The target is glutathione-specific gamma-glutamylcyclotransferase from Trypanosoma.

Target sequence: MRAEKVTVSPAGEGAAPLFVFGYGSILWKQQFEYLRALPCCVHGYKRVFYQGSTDHRGVPARPGRVVTLLTCGDPEAWVGGVAFELPVEEEKREKILAQLDDRESGGYEREEVTLYDIKTHERLHLPPGAVCLCYRATEDNPEYLGEAKDEAIAEQILSCEGLSGPNSEYLFKLAEALRKLESADQHVFAVETAALHIMKAQNVPE

Starting nanobody, numbered sequentially along the chain: EVQLVESGGGVVQPGGSLRLSCVASRIDYKLYMMAWYRQTPGNQRDWLATISRKGKTYYADSVKGRFTVSRDNAKNTVYLQMNSLRPEDTALYYCRDLAQGYWGQGTLVTVSS

Here is the predicted structure of the unmutated complex.
């Protein structure tokens, strides 16, 4: 980002609200300032452990698995998470977005998403001009691993560790965060169940 | 149901070169992140190189500069170019599908005079 002249906000108004939708590690590890946390969901997506991690949750010899959102043709598909409202000050927003861009430098891309109430699934009525950003990786991501059976994903997760620690920590923290949200997620909980089953069969303490 | 098939192994003199290939048995099976390993008798398999679907590469220090991993997604094939071969490179070479954990059967490389 180059240093440039400050852009004047329209008509002396403060900036419209800006949210970031968290569905993965942001649910328990924000590491940025926010005004409020809003439990919600997005529609037309599925949360899946199809994204690889060769640094934070794995190594190139054994990449870990972390979640992304994929578009889904089922109009009833949805993903529960939390929208975090960023501070109103443009300077703070720029810092936080730069931090998130760096955190997601493995090729996650920003896009705008529509927020729905996590319980009623009705569209949330946000102030005029409000935007919610979401970072997701697609099949074009260099570290995309793709679909695998839940058991294979769990086995991989249990065997991988990176700079941020064991990949299993990521899985269990995500599952815990989703339980606190009371958010259904068939895939995440199926992977967690498979992981616990493998650990029990290997006589490994939980 | 899916088999990874390595080929291109053989006998070569020290300083020589070989190119190994790895292909999935089903044409509709998409290869994502793929890796090469090797194994000598009585030892665990050693990681050599990894390649992403988009061509990003990673190498073990022991082979950096001598081995090059590449791929041709149209042919659903991954390659390992091995140059400046040494007797200690003698091993059974495997490719691995890092998404599913599948191993190939291996192809033997022997480096001797």
């Amino acid at each position: 980002m180059r240093a440039e002249k400050v852009t004047v906000s329209p008509a002396g108004e403060g900036a419209a609200p800006l949210f970031v939708f968290g569905y993965g590690s942001i649910l328990w590890k924000q590491q940025f300032e926010y005004l409020r946390a809003l439990p919600c969901c997005v529609h037309g997506y599925k949360r899946v452990f199809y994204q690889g991690s060769t640094d934070h949750r794995g190594v190139p010899a054994r990449p870990g698995r972390v979640v992304t959102l994929l578009t889904c043709g089922d109009p009833e598909a949805w993903v529960g998470g939390v929208a975090f409202e960023l501070p109103v000050e443009e300077e703070k927003r720029e810092k936080i977005l730069a931090q998130l861009d760096d955190r997601e430098s493995g090729g996650y891309e920003r896009e705008e998403v529509t927020l729905y109430d996590i319980k009623t699934h009705e569209r949330l009525h946000l102030p005029p001009g409000a935007v919610c950003l979401c970072y997701r990786a697609t099949e074009d991501n260099p570290e995309y691993l793709g679909e695998a059976k839940d058991e294979a994903i769990a086995e991989q997760i249990l065997s991988c560790e990176g700079l941020s620690g064991p990949n299993s920590e990521y899985l269990f923290k995500l599952a815990e965060a989703l339980r606190k949200l009371e958010s259904a997620d068939q895939h995440v909980f199926a992977v967690e169940t498979a992981a616990l089953h493998i650990m029990k069969a290997q006589n490994v303490p939980e | 149901e899916v088999q990874l098939v390595e080929s291109g192994g053989g006998v070569v003199q020290p300083g020589g070169s070989l190119r190994l290939s790895c292909v999935a048995s089903r044409i509709d099976y998409k290869l994502y992140m793929m890796a090469w390993y090797r194994q000598t008798p009585g030892n665990q398999r050693d990681w050599l190189a990894t390649i992403s679907r988009k061509g990003k590469t990673y190498y073990a220090d022991s082979v950096k500069g001598r081995f090059t991993v590449s791929r041709d997604n149209a042919k659903n094939t991954v390659y390992l170019q091995m140059n400046s071969l040494r007797p200690e490179d003698t091993a059974l070479y495997y490719c691995r599908d890092l998404a599913q954990g599948y191993w190939g059967q291996g192809t033997l490389v022997t480096v001797s005079s």

All structures and effects on binding described here are computed by a model, not measured.

Problem. How does T50K, in the binder's CDR2, compare with the starting sequence?

Solution. The variant ranks far lower. Threonine hydrogen-bonds to the backbone of target P60, whereas with lysine the model finds no reliable binding arrangement. A long, charged side chain probably cannot fit where a short one reaches the backbone. The parent sequence is kept.

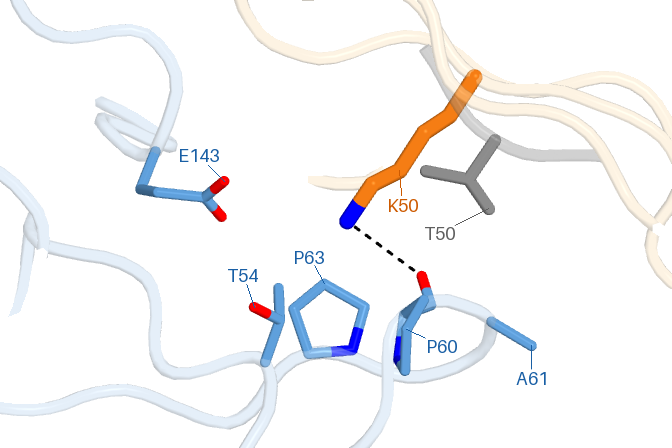
T50K is shown near target P60 and A61, with the old side chain gray, the new one orange and target residues blue. Throughout, dashed lines are the polar contacts of just the one model drawn; the discussion ignores those that don't recur across predictions.

Problem. What follows from combining K56H in CDR2 with A99F in CDR3?

Solution. The calculation strongly disfavors the pair, and both changes are dropped. In the parent sequence, K56 forms a salt bridge with target E143, while A99 rests against target L145 and hydrogen-bonds through its backbone to R65. The variant cannot be placed with confidence. Lost charge, added bulk or both could be responsible.

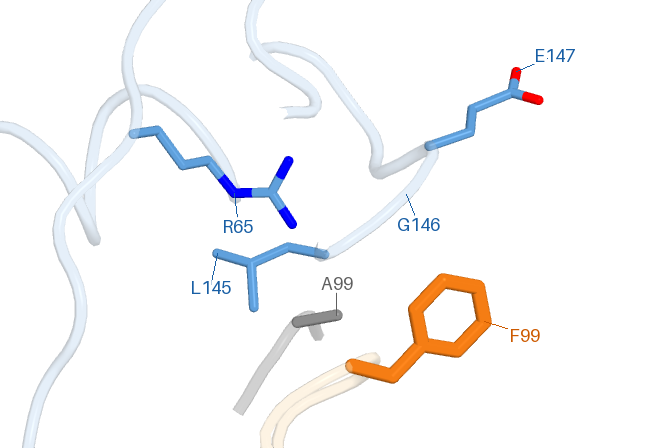
A99F is shown with target R65 and L145.

Problem. How does R96Y, at the base of CDR3, fare?

Solution. It is predicted to improve binding greatly. Arginine has no lasting contact with the target, but tyrosine lies against target R62. An aromatic ring is a good partner for an arginine side chain, and removing a positive charge near R62 may also help. R96Y joins the parent sequence.

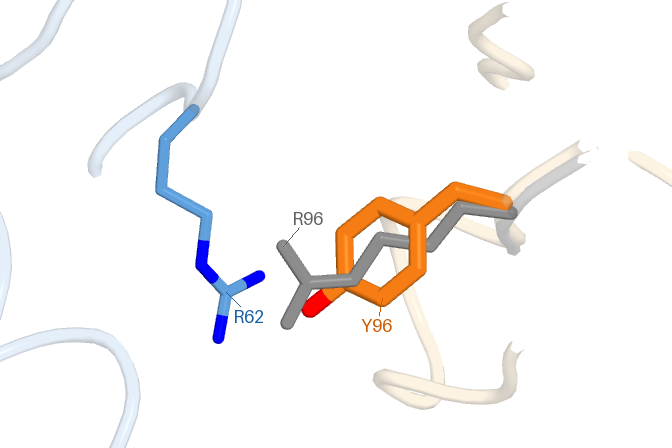
R96Y is shown with target R62.

Problem. Where does Y32H, in CDR1, rank?

Solution. It ranks below the parent sequence and is set aside. Tyrosine sits against target Y144 and L145, while histidine only grazes L145. Binder R53 gains a hydrogen bond to the backbone of target E139, but this apparently does not make up for a smaller, more polar ring on a hydrophobic patch.

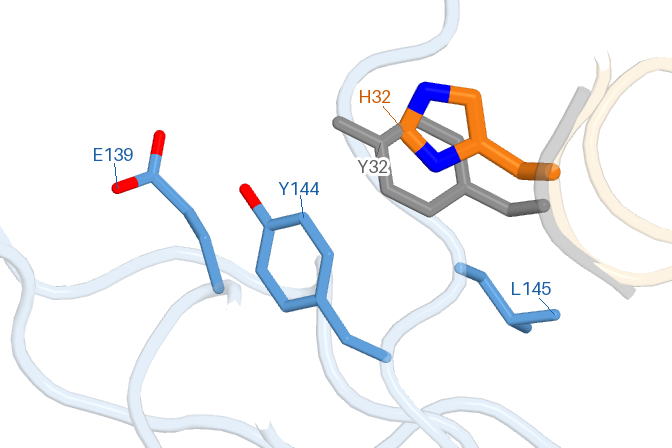
Y32H is shown with target E139, Y144 and L145.

Problem. What is the effect of T50Q in CDR2?

Solution. The variant is far inferior by the score and is discarded. The complex becomes uncertain, leaving no dependable replacement for threonine's bond to the backbone of target P60. Glutamine is neutral yet fares badly like lysine, which suggests that size matters here beyond charge.

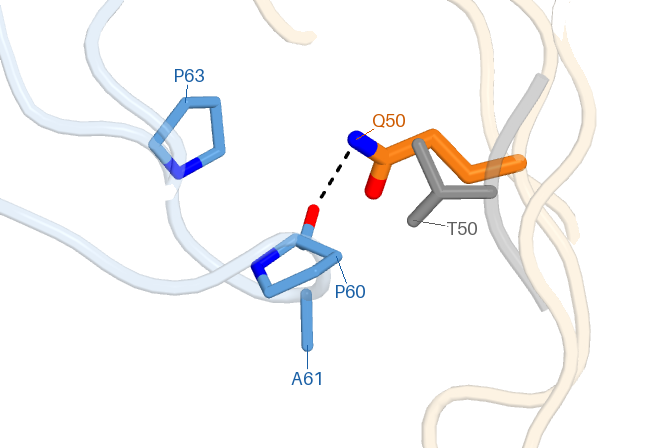
T50Q is shown with target P60, A61 and P63.

Problem. How do R53K in CDR2 and Y96F in CDR3 perform together?

Solution. They rank much worse, so neither is kept. Lysine brushes target P142 as arginine does, and phenylalanine lies against target R62 as tyrosine does. The contacts do not explain the drop, and it cannot be assigned to either change alone.

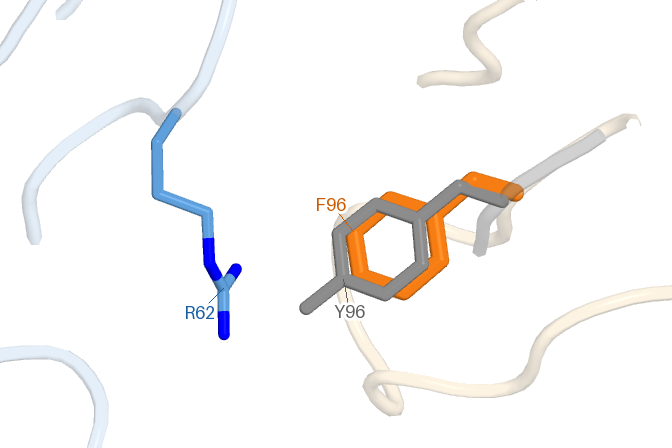
Y96F is shown with target R62.

Problem. What does Y58K do in CDR2?

Solution. It is predicted to impair binding severely and is not adopted. Tyrosine both covers target P60 and hydrogen-bonds to E143, whereas the lysine variant has no trustworthy placement. Lysine could in principle pair with glutamate, but it lacks a flat ring to lay against proline.

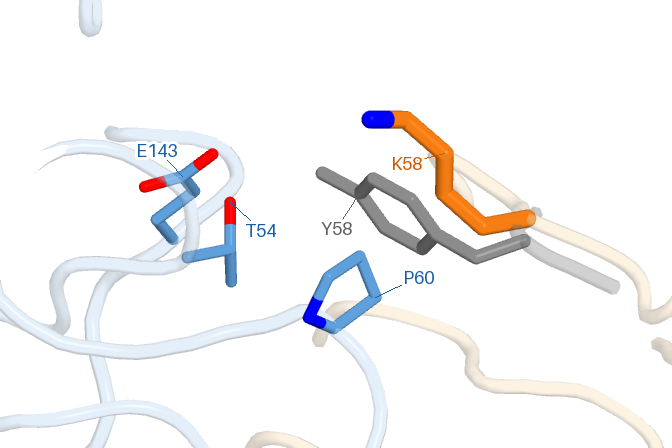
Y58K is shown with target T54, P60 and E143.

Problem. How is A99V, in CDR3, judged?

Solution. It is heavily disfavored by the calculation, and alanine stays. Valine still touches target L145, but the backbone hydrogen bond to target R65 disappears. Binder Y32 also loses contact with L145, although binder Y58 gains contact with target T54. The branched side chain may push the loop out of position.

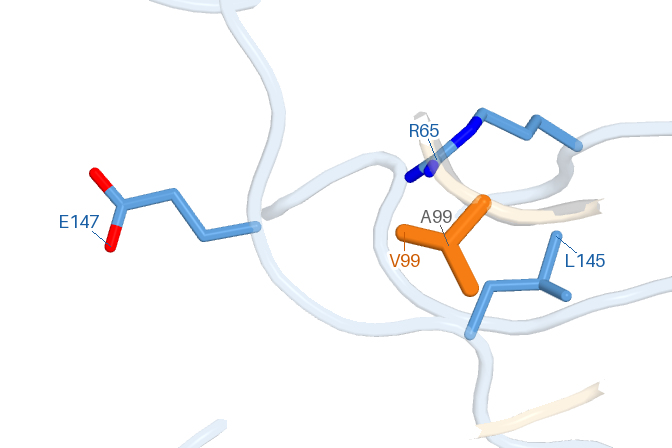
A99V is shown with target R65, L145 and E147.

Problem. What happens when Y58G removes a CDR2 side chain?

Solution. The variant ranks far lower and is dropped. Glycine has neither a ring for target P60 nor a hydroxyl for E143, and no convincing complex emerges. This suggests that lysine's poor result at least partly reflects the loss of tyrosine itself.

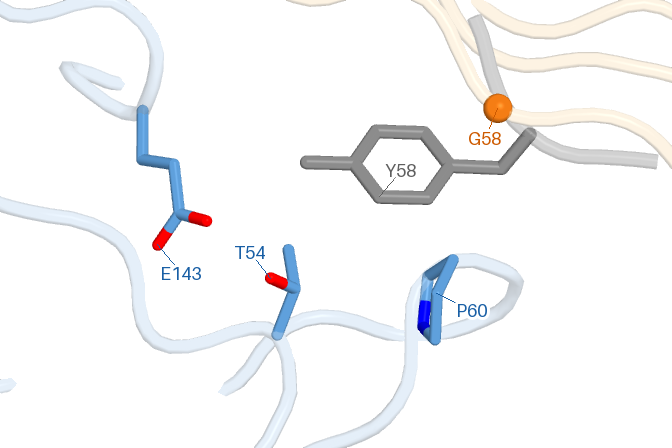
Y58G is shown with target T54, P60 and E143.

Problem. How does R53N, in CDR2, compare?

Solution. It ranks about level with the parent sequence, which is retained. Arginine only skims target P142, and asparagine makes similarly faint contact with E139, N141, P142 and Y144. The position appears peripheral, with no need for a positive charge.

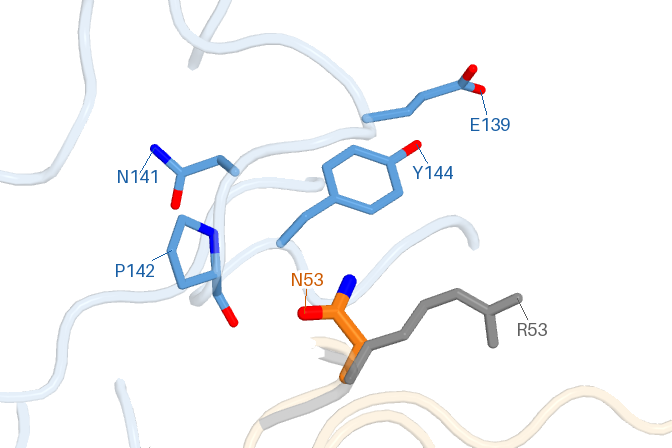
R53N is shown with target E139, N141, P142 and Y144.

Problem. What is the result of Y58N in CDR2?

Solution. It is much inferior by the score, so tyrosine remains. Asparagine keeps contact with target P60 but loses the hydrogen bond to E143. Although polar, it is probably too short to serve both partners.

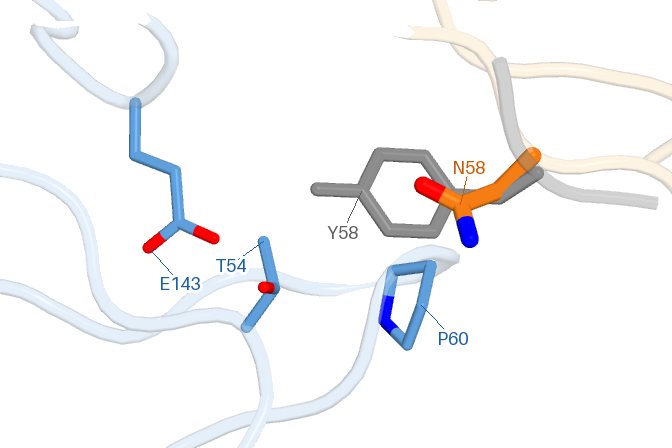
Y58N is shown with target T54, P60 and E143.

Problem. Where does Q100F, in CDR3, stand?

Solution. It ranks far worse and is left out. Glutamine hydrogen-bonds to the backbone of target E147, and with phenylalanine the binder's position becomes unreliable. The ring cannot supply that side-chain bond and may also be too bulky.

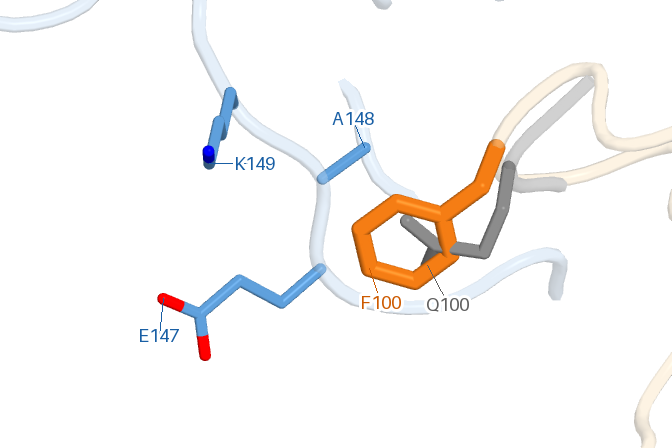
Q100F is shown with target E147, A148 and K149.

Problem. How does A99S, in CDR3, fare?

Solution. The calculation favors it. Serine preserves alanine's backbone bond to target R65 and its contact with L145, and adds a hydrogen bond to the L145 backbone. It seems small enough to avoid the disturbance seen with valine while offering a useful hydroxyl. A99S joins R96Y in the parent sequence.

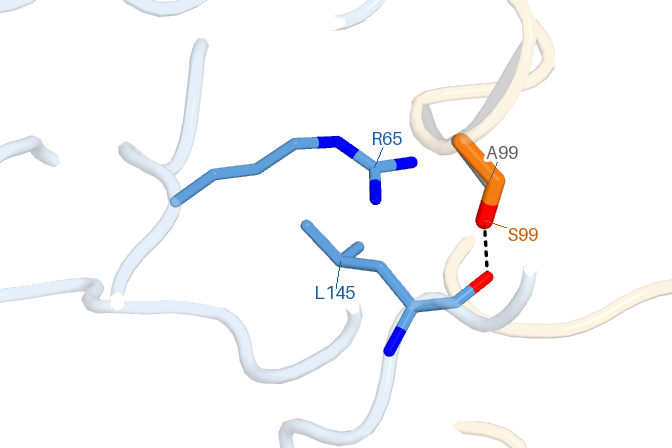
A99S is shown with target R65 and L145.

Problem. What does K54H do in CDR2?

Solution. Predicted binding is essentially unchanged, and lysine is retained. Lysine touches target D140 and P142 and forms a salt bridge with D140. Histidine stays against D140 and hydrogen-bonds to its backbone instead, so one polar interaction may roughly offset the other.

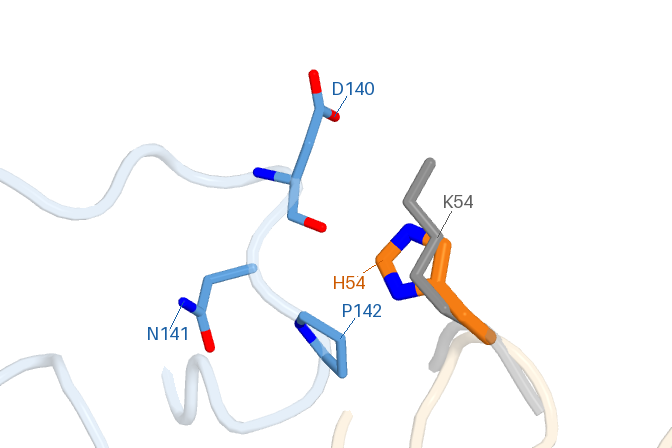
K54H is shown with target D140, N141 and P142.

Problem. How does Y58N fare now that the parent sequence carries S99?

Solution. It again ranks far lower and is discarded. As before, asparagine touches target P60 without tyrosine's bond to E143. The gain in CDR3 does not appear to relax the requirement in CDR2.

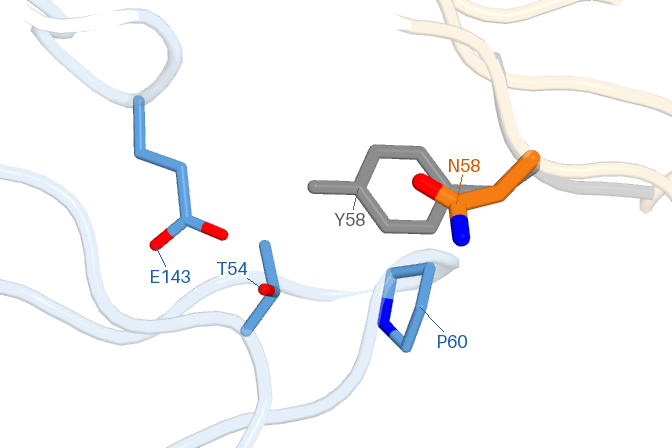
Y58N is shown with target T54, P60 and E143.

Problem. What comes of pairing Y32W in CDR1 with S52G in CDR2?

Solution. The variant is superior by the score. Tryptophan keeps tyrosine's contacts with target Y144, L145 and G146 and extends to E139. Glycine gives up serine's packing and hydrogen bond to the backbone of target P142, which it only grazes, while binder Y58 gains packing against target E143. The larger ring may cover the patch better, and glycine may let CDR2 settle differently, but their contributions cannot be separated. Both changes enter the parent sequence.

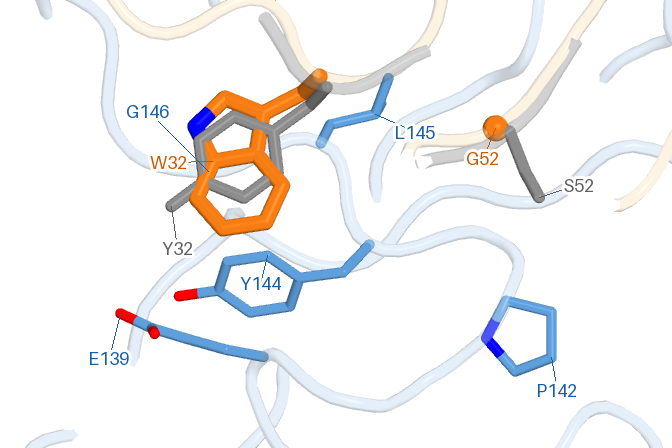
Y32W and S52G are shown with target E139, P142, Y144, L145 and G146.

Problem. What is the effect of T50Y in CDR2?

Solution. It is predicted to impair binding sharply, so threonine stays. In place of the bond to the backbone of target P60, the model offers no dependable complex. Tyrosine has a hydroxyl too, but like lysine and glutamine it is probably too large for this site.

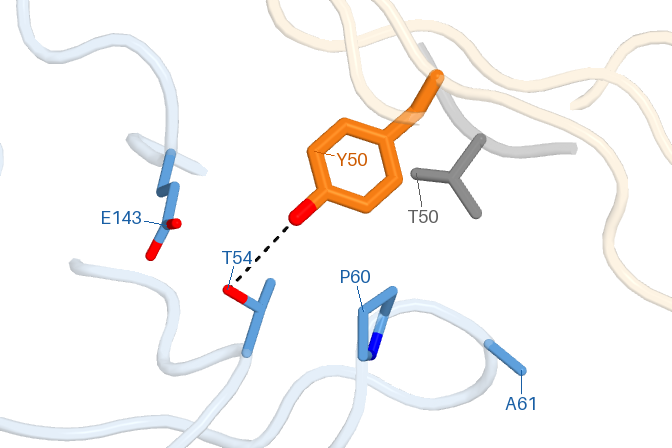
T50Y is shown with target T54, P60, A61 and E143.

The best design overall carries Y32W, S52G, R96Y and A99S. It ranks far above the starting nanobody, and its interface is predicted with confidence.

Final sequence: EVQLVESGGGVVQPGGSLRLSCVASRIDYKLWMMAWYRQTPGNQRDWLATIGRKGKTYYADSVKGRFTVSRDNAKNTVYLQMNSLRPEDTALYYCYDLSQGYWGQGTLVTVSS

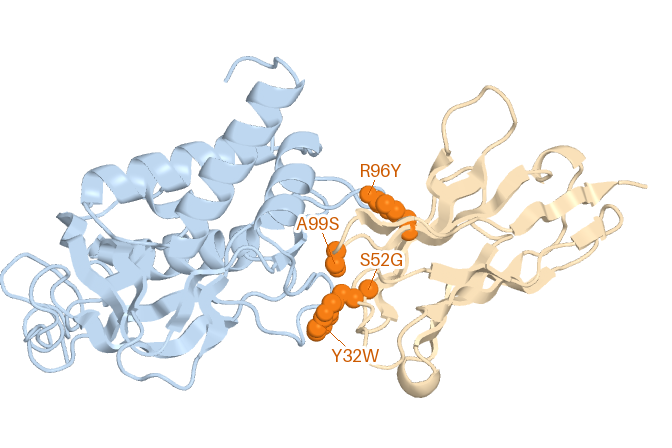
The whole final complex is shown with the target pale blue, the binder pale orange and the side chains that differ from the start as orange spheres.

The predictions favor a binder that grips two target loops, P60 to P63 and E139 to A148, often through their backbone. At the first loop, they favor a short hydrogen-bonding threonine at binder position 50, tyrosine at 96 against target R62, and tyrosine at 58 spanning target P60 and E143. Binder Y37, W47 and L98 also contact this loop, though no variant tests them.

At the second loop, the predictions favor a large aromatic at binder position 32 over target Y144 and L145, with tryptophan tested only alongside G52. They also favor a small serine at 99, linking target R65 and L145, and glutamine at 100, reaching the E147 backbone. Binder M33 adds packing and K56 pairs with target E143, though neither is tested alone. Binder positions 53 and 54 tolerate asparagine and histidine, respectively.

The calculation argues against larger side chains at binder position 50, branching at 99, phenylalanine at 100, histidine at 32 and every tested replacement of Y58.